User: My starting design is a nanobody against a YdhG-like domain-containing protein from Hyphomicrobiales. How does it sit?

Target: MNKTVNDYITGLSGTPADVAKGLHGAILAAGGTKDSVKWGHPIYEAGGPVCLIKAAKDHVTLGFWRGADMLDLDPRLAKGGGKGDMAFIKVKALGEVDLAQMARLVARGIALNVEKGDPFKS

Starting nanobody: EVQLVESGGGLVQPGGSLTLSCAASGFTFSEEPMAWYRQAPGKKRELVAGIGSSGETSYMDSVKGRFTISRDNAKNSVYLQMNSLRAEDTAVYYCAALLLSEPAGLYWGQGTLVTVSS

This is the structural model for those sequences.
């Protein structure tokens, strides 16, 4: 069981480990989030959840709780199923994403929590 | 397709106990985080408890020590044991799944009503 996001990333191997480390760095570079491991995955919060990462065997998923309000900002964002407002980017290698753009998406997610409130209380 | 079906709600006295159940289908249950949310009349829906695929749990502050979330991967089910119930716990309780693979998304059941009243 991983106690910190660094513990989570250190437990990964292969290309997903490099991707998770790169995305983690971009999320922190956006500033203003607090990271923790919840439900087995890194979660980043600012006035509620902003984003998460999940490493799989051949990719890392980056999910945004307010992602439905961000779809016009990045063509890689795909609206999730169900009744939630989440959207996701699936990253197989760091070369597939612009890390500065990922930081901009995180910053927008933070702003959306200020504007619309805590997604855990919606 | 993802389906979440809650059960076990009802009328209970303050200080009493109740167990909620949620049967899940349409996804690989053992690999995904599950949660319980609740919505009291006139209030926004709020996260009550969550549980990861490996069993790590979290709780909102007002239910810590009183509520326990658990899962049974063999039965594709998640549970919420609610003890020392208070009037403020009166709400519709929703089972939720955060699917991080296909079909990714945040999915909800239709809810089960818990009323705490003397």
């Amino acid at each position: 069981m991983n106690k910190t996001v660094n513990d989570y990333i250190t437990g990964l191997s292969g290309t997903p480990a490099d991707v998770a480390k790169g995305l983690h760095g971009a999320i922190l570079a956006a500033g203003g989030t607090k990271d923790s491991v919840k439900w087995g995955h890194p979660i980043y919060e600012a006035g509620g959840p902003v984003c998460l990462i999940k490493a799989a065997k051949d990719h890392v998923t980056l999910g945004f709780w307010r992602g439905a309000d961000m779809l016009d900002l990045d063509p890689r964002l795909a609206k999730g199923g169900g009744k939630g407002d989440m959207a996701f980017i699936k990253v197989k290698a760091l070369g597939e994403v612009d890390l500065a753009q990922m930081a901009r998406l995180v910053a927008r997610g933070i702003a959306l929590n200020v504007e619309k409130g805590d997604p855990f209380k919606s | 397709e993802v389906q979440l079906v809650e059960s076990g709600g009802g009328l209970v006295q303050p200080g009493g106990s109740l167990t909620l159940s949620c049967a899940a289908s349409g996804f690989t249950f053992s690999e995904e985080p599950m949660a319980w949310y609740r919505q009291a009349p006139g209030k926004k829906r709020e996260l009550v408890a969550g549980i990861g695929s490996s069993g790590e749990t979290s709780y909102m502050d007002s239910v810590k020590g009183r509520f326990t979330i658990s899962r049974d991967n063999a039965k594709n089910s998640v549970y919420l044991q609610m003890n020392s119930l208070r009037a403020e716990d009166t709400a519709v309780y929703y089972c939720a799944a955060l699917l991080l693979s296909e079909p990714a998304g945040l999915y909800w059941g239709q809810g089960t009503l818990v009323t705490v009243s003397s």

Expert: Its CDR3 spreads across the target: L98 rests on target W65 and M86, L100 meets a strand surface, and A104 and L106 form backbone hydrogen bonds with a glycine-rich loop. Binder P33, L47 and S58 gather around target W39, while framework residues meet the target's tail, F120 to S122. Numbering is sequential along each chain, with no antibody scheme. All structures and binding effects here are computed estimates, untested by experiment. This design is the template until a better candidate replaces it.

User: Binder L100 lies against target H41, L52 and K54. Does L to V at position 100 make the association less stable?

Expert: Yes, it is predicted to be far less stable, and no reliable pose emerges. Valine may be too short to reach across these strand residues.

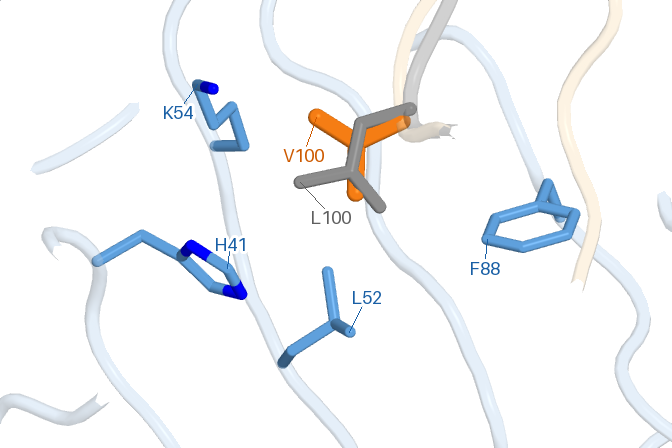
L to V at position 100, old side chain gray and new orange, with target H41, L52, K54 and F88 in blue. The close-ups each come from a single predicted structure, whose polar contacts are dashed; the text follows the consensus of the predictions, so the two can differ.

User: G52 in CDR2 grazes target W39. Does binding rise after G to V at position 52?

Expert: No, predicted binding falls sharply. The placement is uncertain, but a side chain here may crowd the target's tryptophan loop.

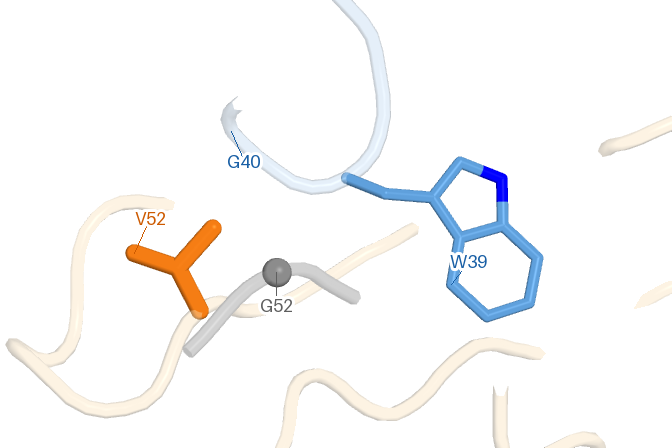
G to V at position 52, with target W39 and G40.

User: Binder E56 touches target M1 and hydrogen-bonds to the backbone of target G40. With E to V at position 56 and G to M at position 52, is binding stronger or weaker?

Expert: Much weaker, by prediction, with no dependable structure. Crowding at 52 or losing glutamate's hydrogen bond could be responsible.

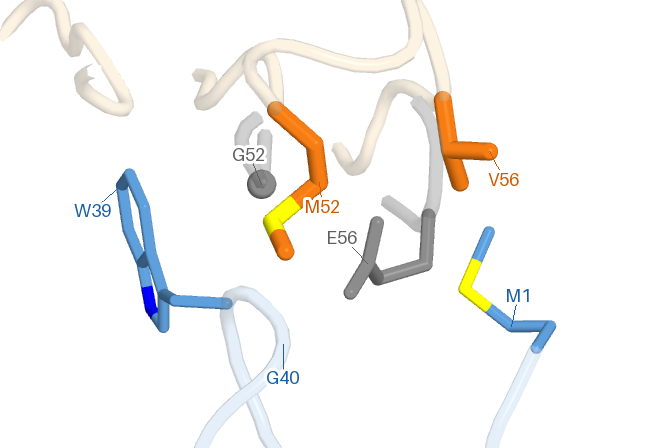
E to V at position 56 and G to M at position 52, with target M1, W39 and G40.

User: Binder S53 brushes target W39. Is S to M at position 53 a gain-of-binding substitution?

Expert: No, it is expected to lose binding, and its pose is unclear. Serine's faint contact does little to explain why.

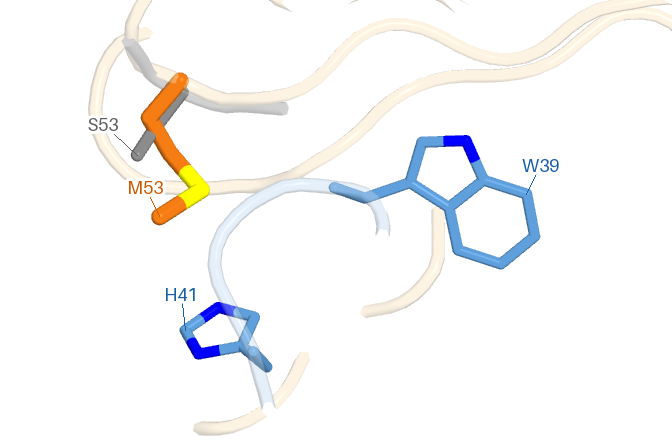
S to M at position 53, with target W39 and H41.

User: Binder G50 also just reaches target W39. Does G to Y at position 50 destabilize the complex?

Expert: Yes, the modelled association is much less stable, with no settled arrangement. A rigid ring may compete for the space that target W39 occupies.

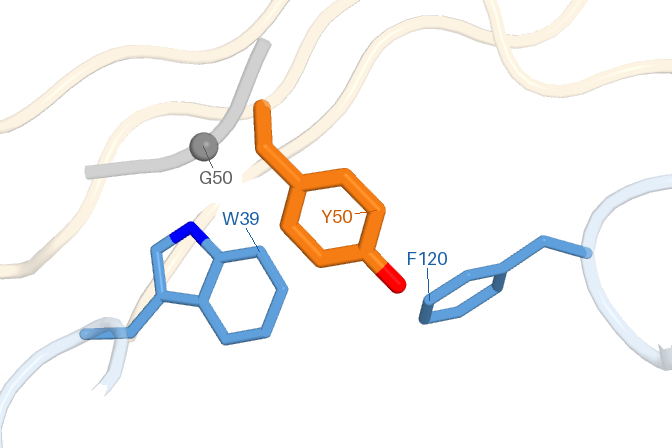
G to Y at position 50, with target W39 and F120.

User: Back at the leucine on the target's strands, does binding rise after L to I at position 100?

Expert: No, computed binding drops steeply, and the contacts are uncertain. Isoleucine matches leucine in size and oiliness, so where the side chain branches probably matters.

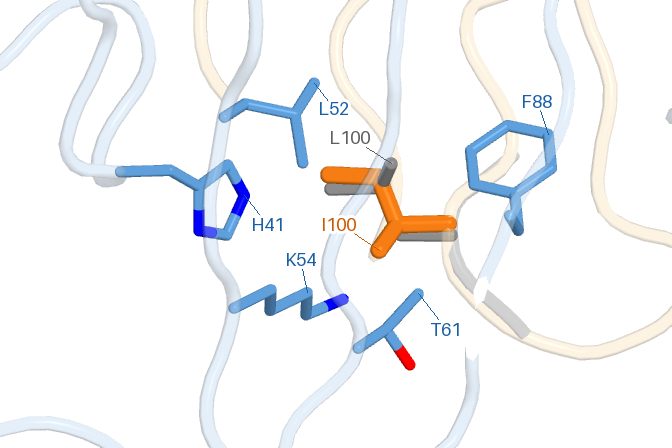
L to I at position 100, with target H41, L52 and K54.

User: Combine G to V at position 52, beside target W39, with L to N at position 100, on those strands. Stronger or weaker?

Expert: Far weaker in the prediction, without a credible pose. The valine is already damaging alone, so asparagine's share is unknown.

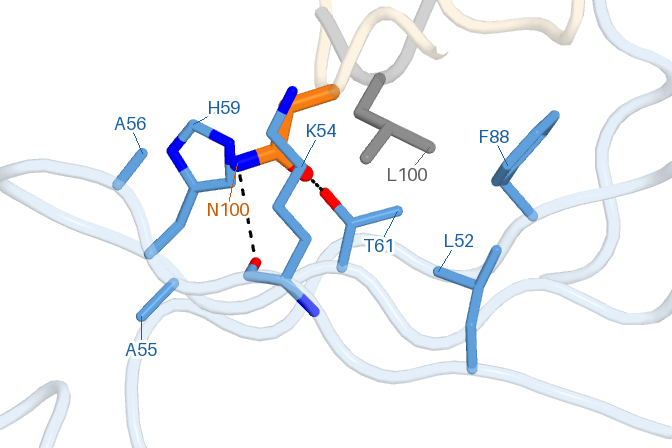
L to N at position 100, with target L52, K54, T61 and F88.

User: Binder E31 skims target K54, and binder L106 pairs its backbone with target K83 and G84. Do E to W at position 31 and L to G at position 106 bring a gain?

Expert: No, they bring a large predicted loss and an uncertain placement. Glycine may loosen the paired backbone, or tryptophan may be too bulky.

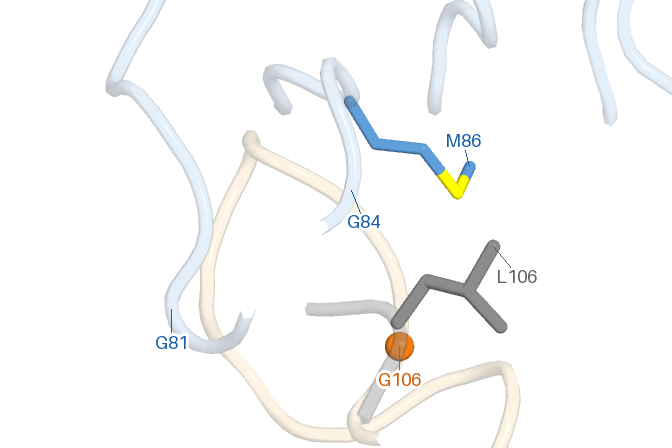
L to G at position 106, laid onto the template's pose, with target G81, G84 and M86.

User: Binder L98 rests on target W65 and M86. Does L to N at position 98 make the association less stable?

Expert: Yes, far less stable as modelled. No trustworthy pose results, but a polar amide seems poorly suited to this hydrophobic patch.

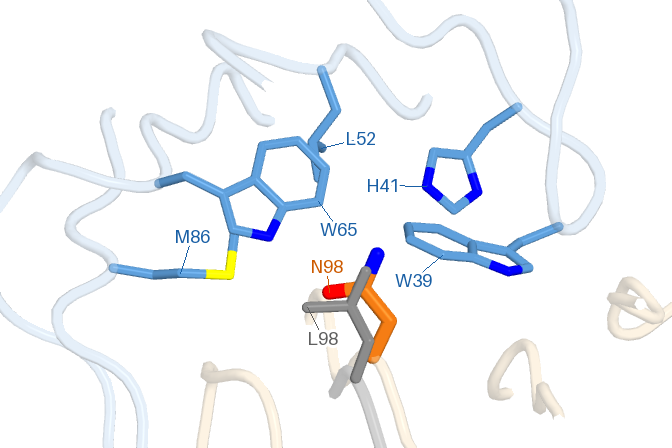
L to N at position 98, with target W39, W65 and M86.

User: Binder I51 has only glancing contact with target W39. Does binding rise with I to W at position 51?

Expert: No, it is predicted to fall, leaving the geometry unresolved. This position usually faces into a nanobody's core, so a large ring might distort CDR2.

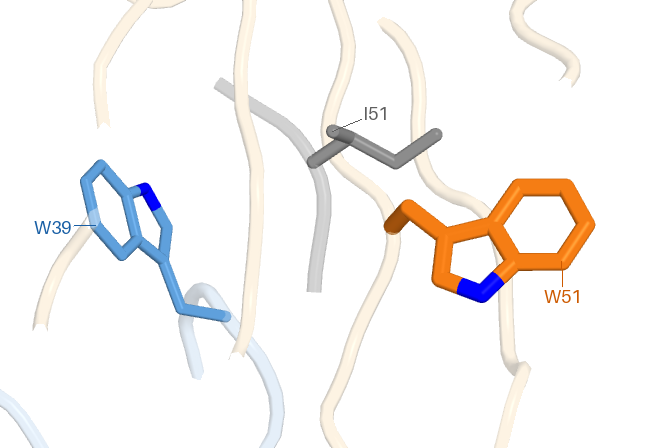
I to W at position 51, with target W39.

User: P33 in CDR1 sits against target W39. Which describes binding after P to H at position 33, stronger or weaker?

Expert: Weaker, by a wide computed margin, with no clear docking. Histidine's larger, polar ring may fit badly against the tryptophan.

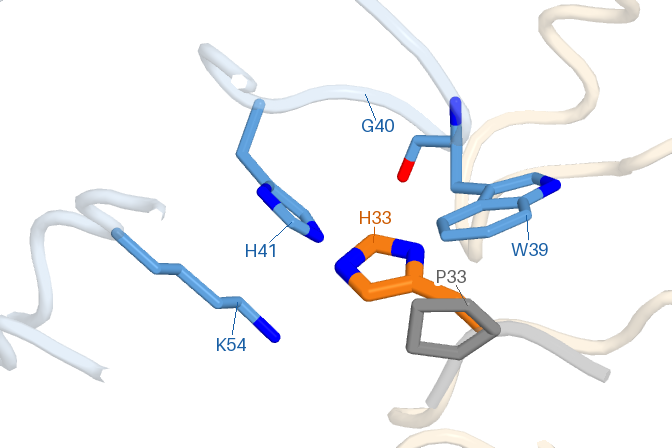
P to H at position 33, with target W39, G40 and H41.

User: Returning to the glycine at the edge of target W39, does G to D at position 50 count as a gain?

Expert: No, the predicted effect is about neutral. Aspartate contacts target K38 and W39 and hydrogen-bonds to the latter's backbone, while binder A35, Y37 and L98 also gain contact with that tryptophan. However, binder L47 and S58 lose their hold on it, and L47 loses its backbone bond to target F120. Gains and losses seem to cancel, and the template stays.

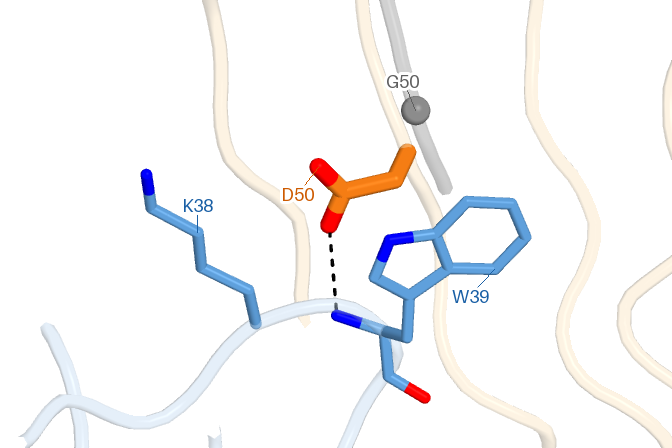
G to D at position 50, with target K38 and W39.

User: Does I to F at position 51, where isoleucine grazes target W39, destabilize the association?

Expert: Yes, greatly, according to the prediction, and the pose is undetermined. Both aromatics tried here hurt, the smaller one more, suggesting that shape matters beyond size.

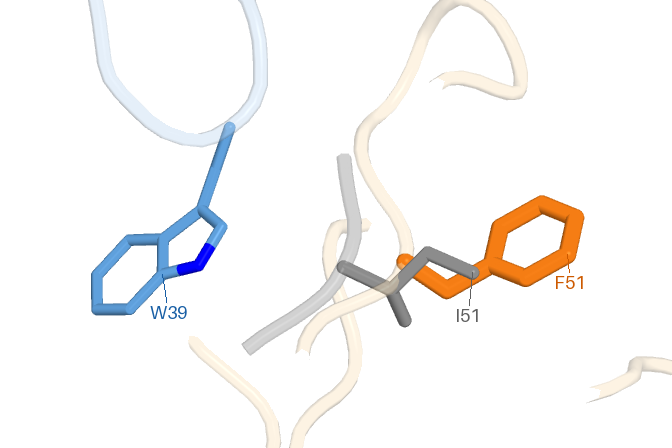
I to F at position 51, with target W39.

User: Does binding rise after G to Y at position 52, again replacing a glycine that brushes target W39?

Expert: No, expected binding falls a long way, with no convincing placement. Every candidate enlarging this residue fares badly, suggesting tight space or a backbone shape that needs glycine.

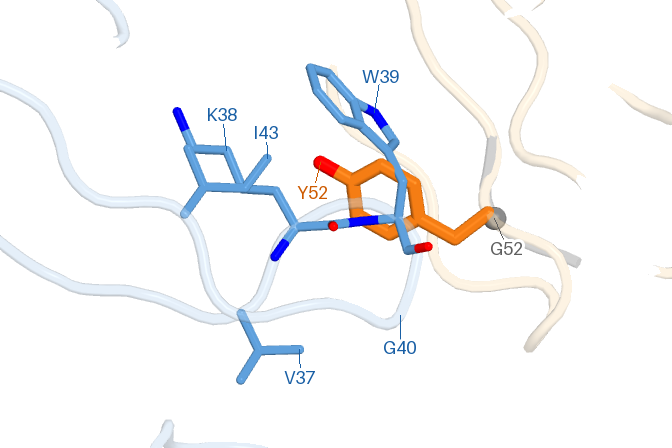
G to Y at position 52, laid onto the template's pose, with target K38, W39 and G40.

User: Take P to I at position 33 with G to M at position 50, both bordering target W39. Stronger or weaker?

Expert: Neither; predicted binding is about equal, so the starting design remains the template. Binder I33 contacts target W39 and H41, and binder M50 contacts target W39 and F120. New hydrogen bonds join binder S101 to target K54 and the backbone of binder L106 to target G81, but binder L47 leaves the tryptophan. Position 50 apparently accommodates some nonaromatic side chains, though one substitution could be masking the other.

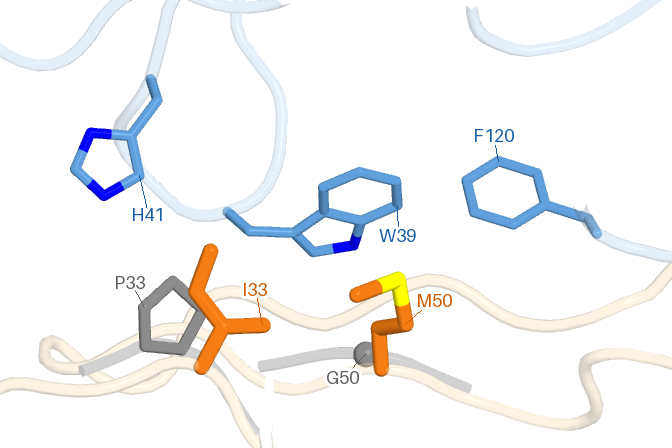
P to I at position 33 and G to M at position 50, with target W39, H41 and F120.

User: Should P to V at position 33, replacing the proline against target W39, be considered a gain?

Expert: Yes, it gives a large predicted gain in binding and becomes the template. Valine keeps the tryptophan contact, and hydrogen bonds again link binder S101 to target K54 and binder L106 to target G81. Those bonds also appear in the previous, neutral candidate, so they may not be the whole explanation. A compact hydrophobic side chain without proline's backbone constraint may let the loops settle better.

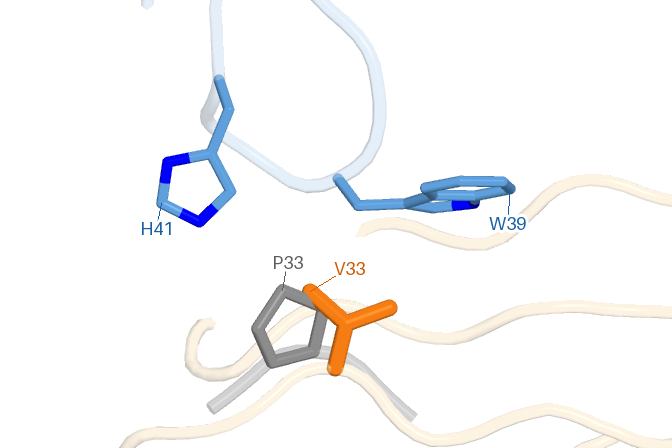
P to V at position 33, with target W39 and H41.

User: Binder A104 touches target F88 and bonds backbone to backbone with target G81; binder Y107 lies over target G81 and G82. Do A to Y at position 104 and Y to Q at position 107 make the association less stable?

Expert: Yes, it is computed to be far less stable than with the V33 template, and no firm pose emerges. Tyrosine may be too large at 104, or glutamine may cover the glycines less well than a flat ring.

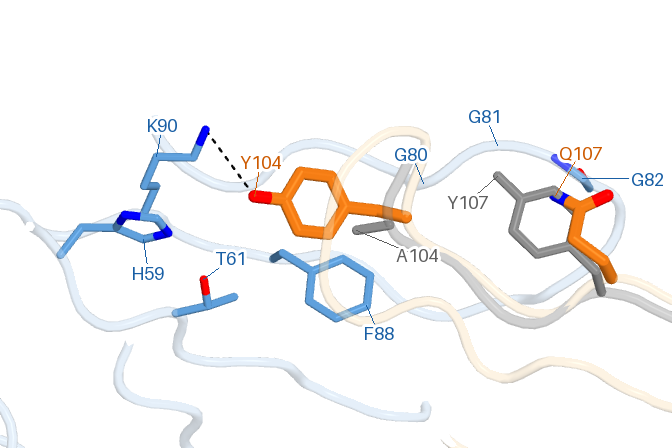
A to Y at position 104 and Y to Q at position 107, with target G81, G82 and F88.

User: For that same alanine beside target F88, does binding rise after A to P at position 104?

Expert: Yes, predicted binding rises greatly, and P104 joins V33 in the template. Proline keeps the backbone bond to target G81 and the contact with target F88, so new partners don't explain the gain. Its ring may hold CDR3 in the bound shape.

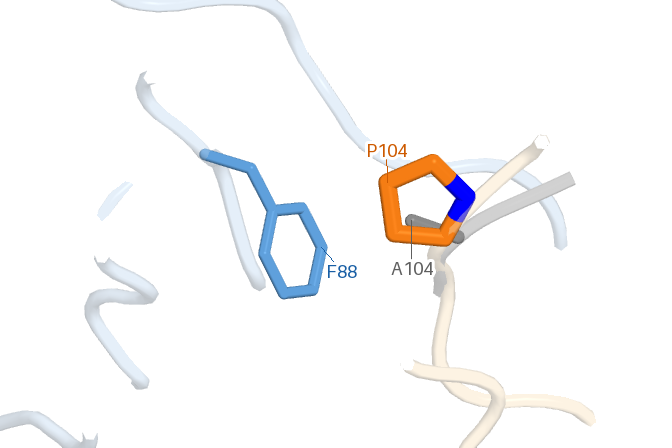
A to P at position 104, with target F88.

User: Binder S54 has no lasting target contact, and binder L99 only skims target F88. With S to R at position 54 and L to V at position 99, is binding stronger or weaker?

Expert: Stronger in the prediction, and both are kept. Binder R54 just reaches target M1, while binder V99 still skims target F88. These faint contacts don't explain the gain, and neither substitution can be credited alone.

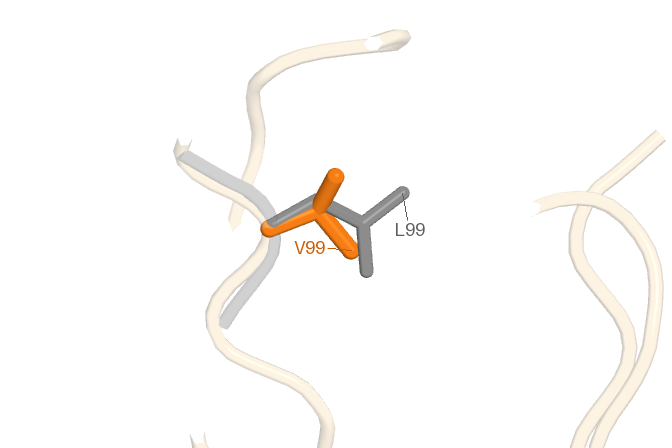
L to V at position 99, with no target residue near enough to show.

User: Which design is best overall, and what does this target want?

Expert: The best carries V33, R54, V99 and P104. It is predicted to bind far better than the start, with a confidently modelled interface.

Final nanobody: EVQLVESGGGLVQPGGSLTLSCAASGFTFSEEVMAWYRQAPGKKRELVAGIGSRGETSYMDSVKGRFTISRDNAKNSVYLQMNSLRAEDTAVYYCAALVLSEPPGLYWGQGTLVTVSS

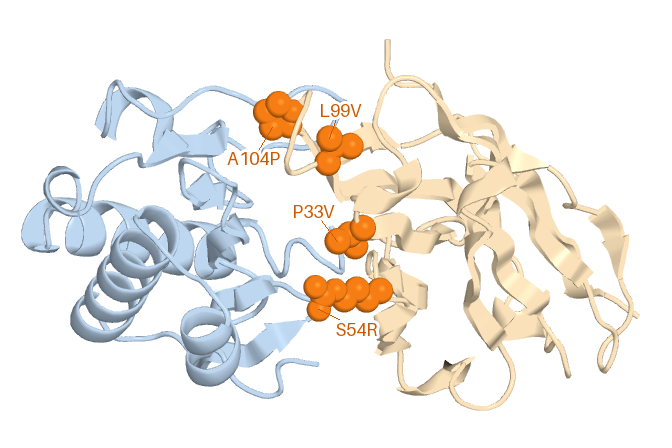
The final complex, target pale blue and binder pale orange, with side chains that differ from the start as orange spheres.

The predictions favor a close fit around target W39: compact, hydrophobic valine at binder position 33, supported by L47, E56 and a hydrogen bond from S58. In CDR2 they favor keeping I51, G52 and S53, while position 50 tolerates aspartate, or methionine alongside I33, without clear benefit.

In CDR3 they favor leucine at 98 against target W65 and M86, leucine at 100 against the strands, and proline at 104 beside target F88. The backbones of binder P104 and L106 bond to the glycine-rich loop, which binder Y107 and W108 cover. Framework Y37, K44, R45 and L47 hold the target's tail, though no candidate varies them. Binder R54 and V99 are favored as a pair.

They disfavor aromatic rings at binder positions 50 to 52, histidine at 33, asparagine at 98, and even leucine's close relatives, valine and isoleucine, at 100.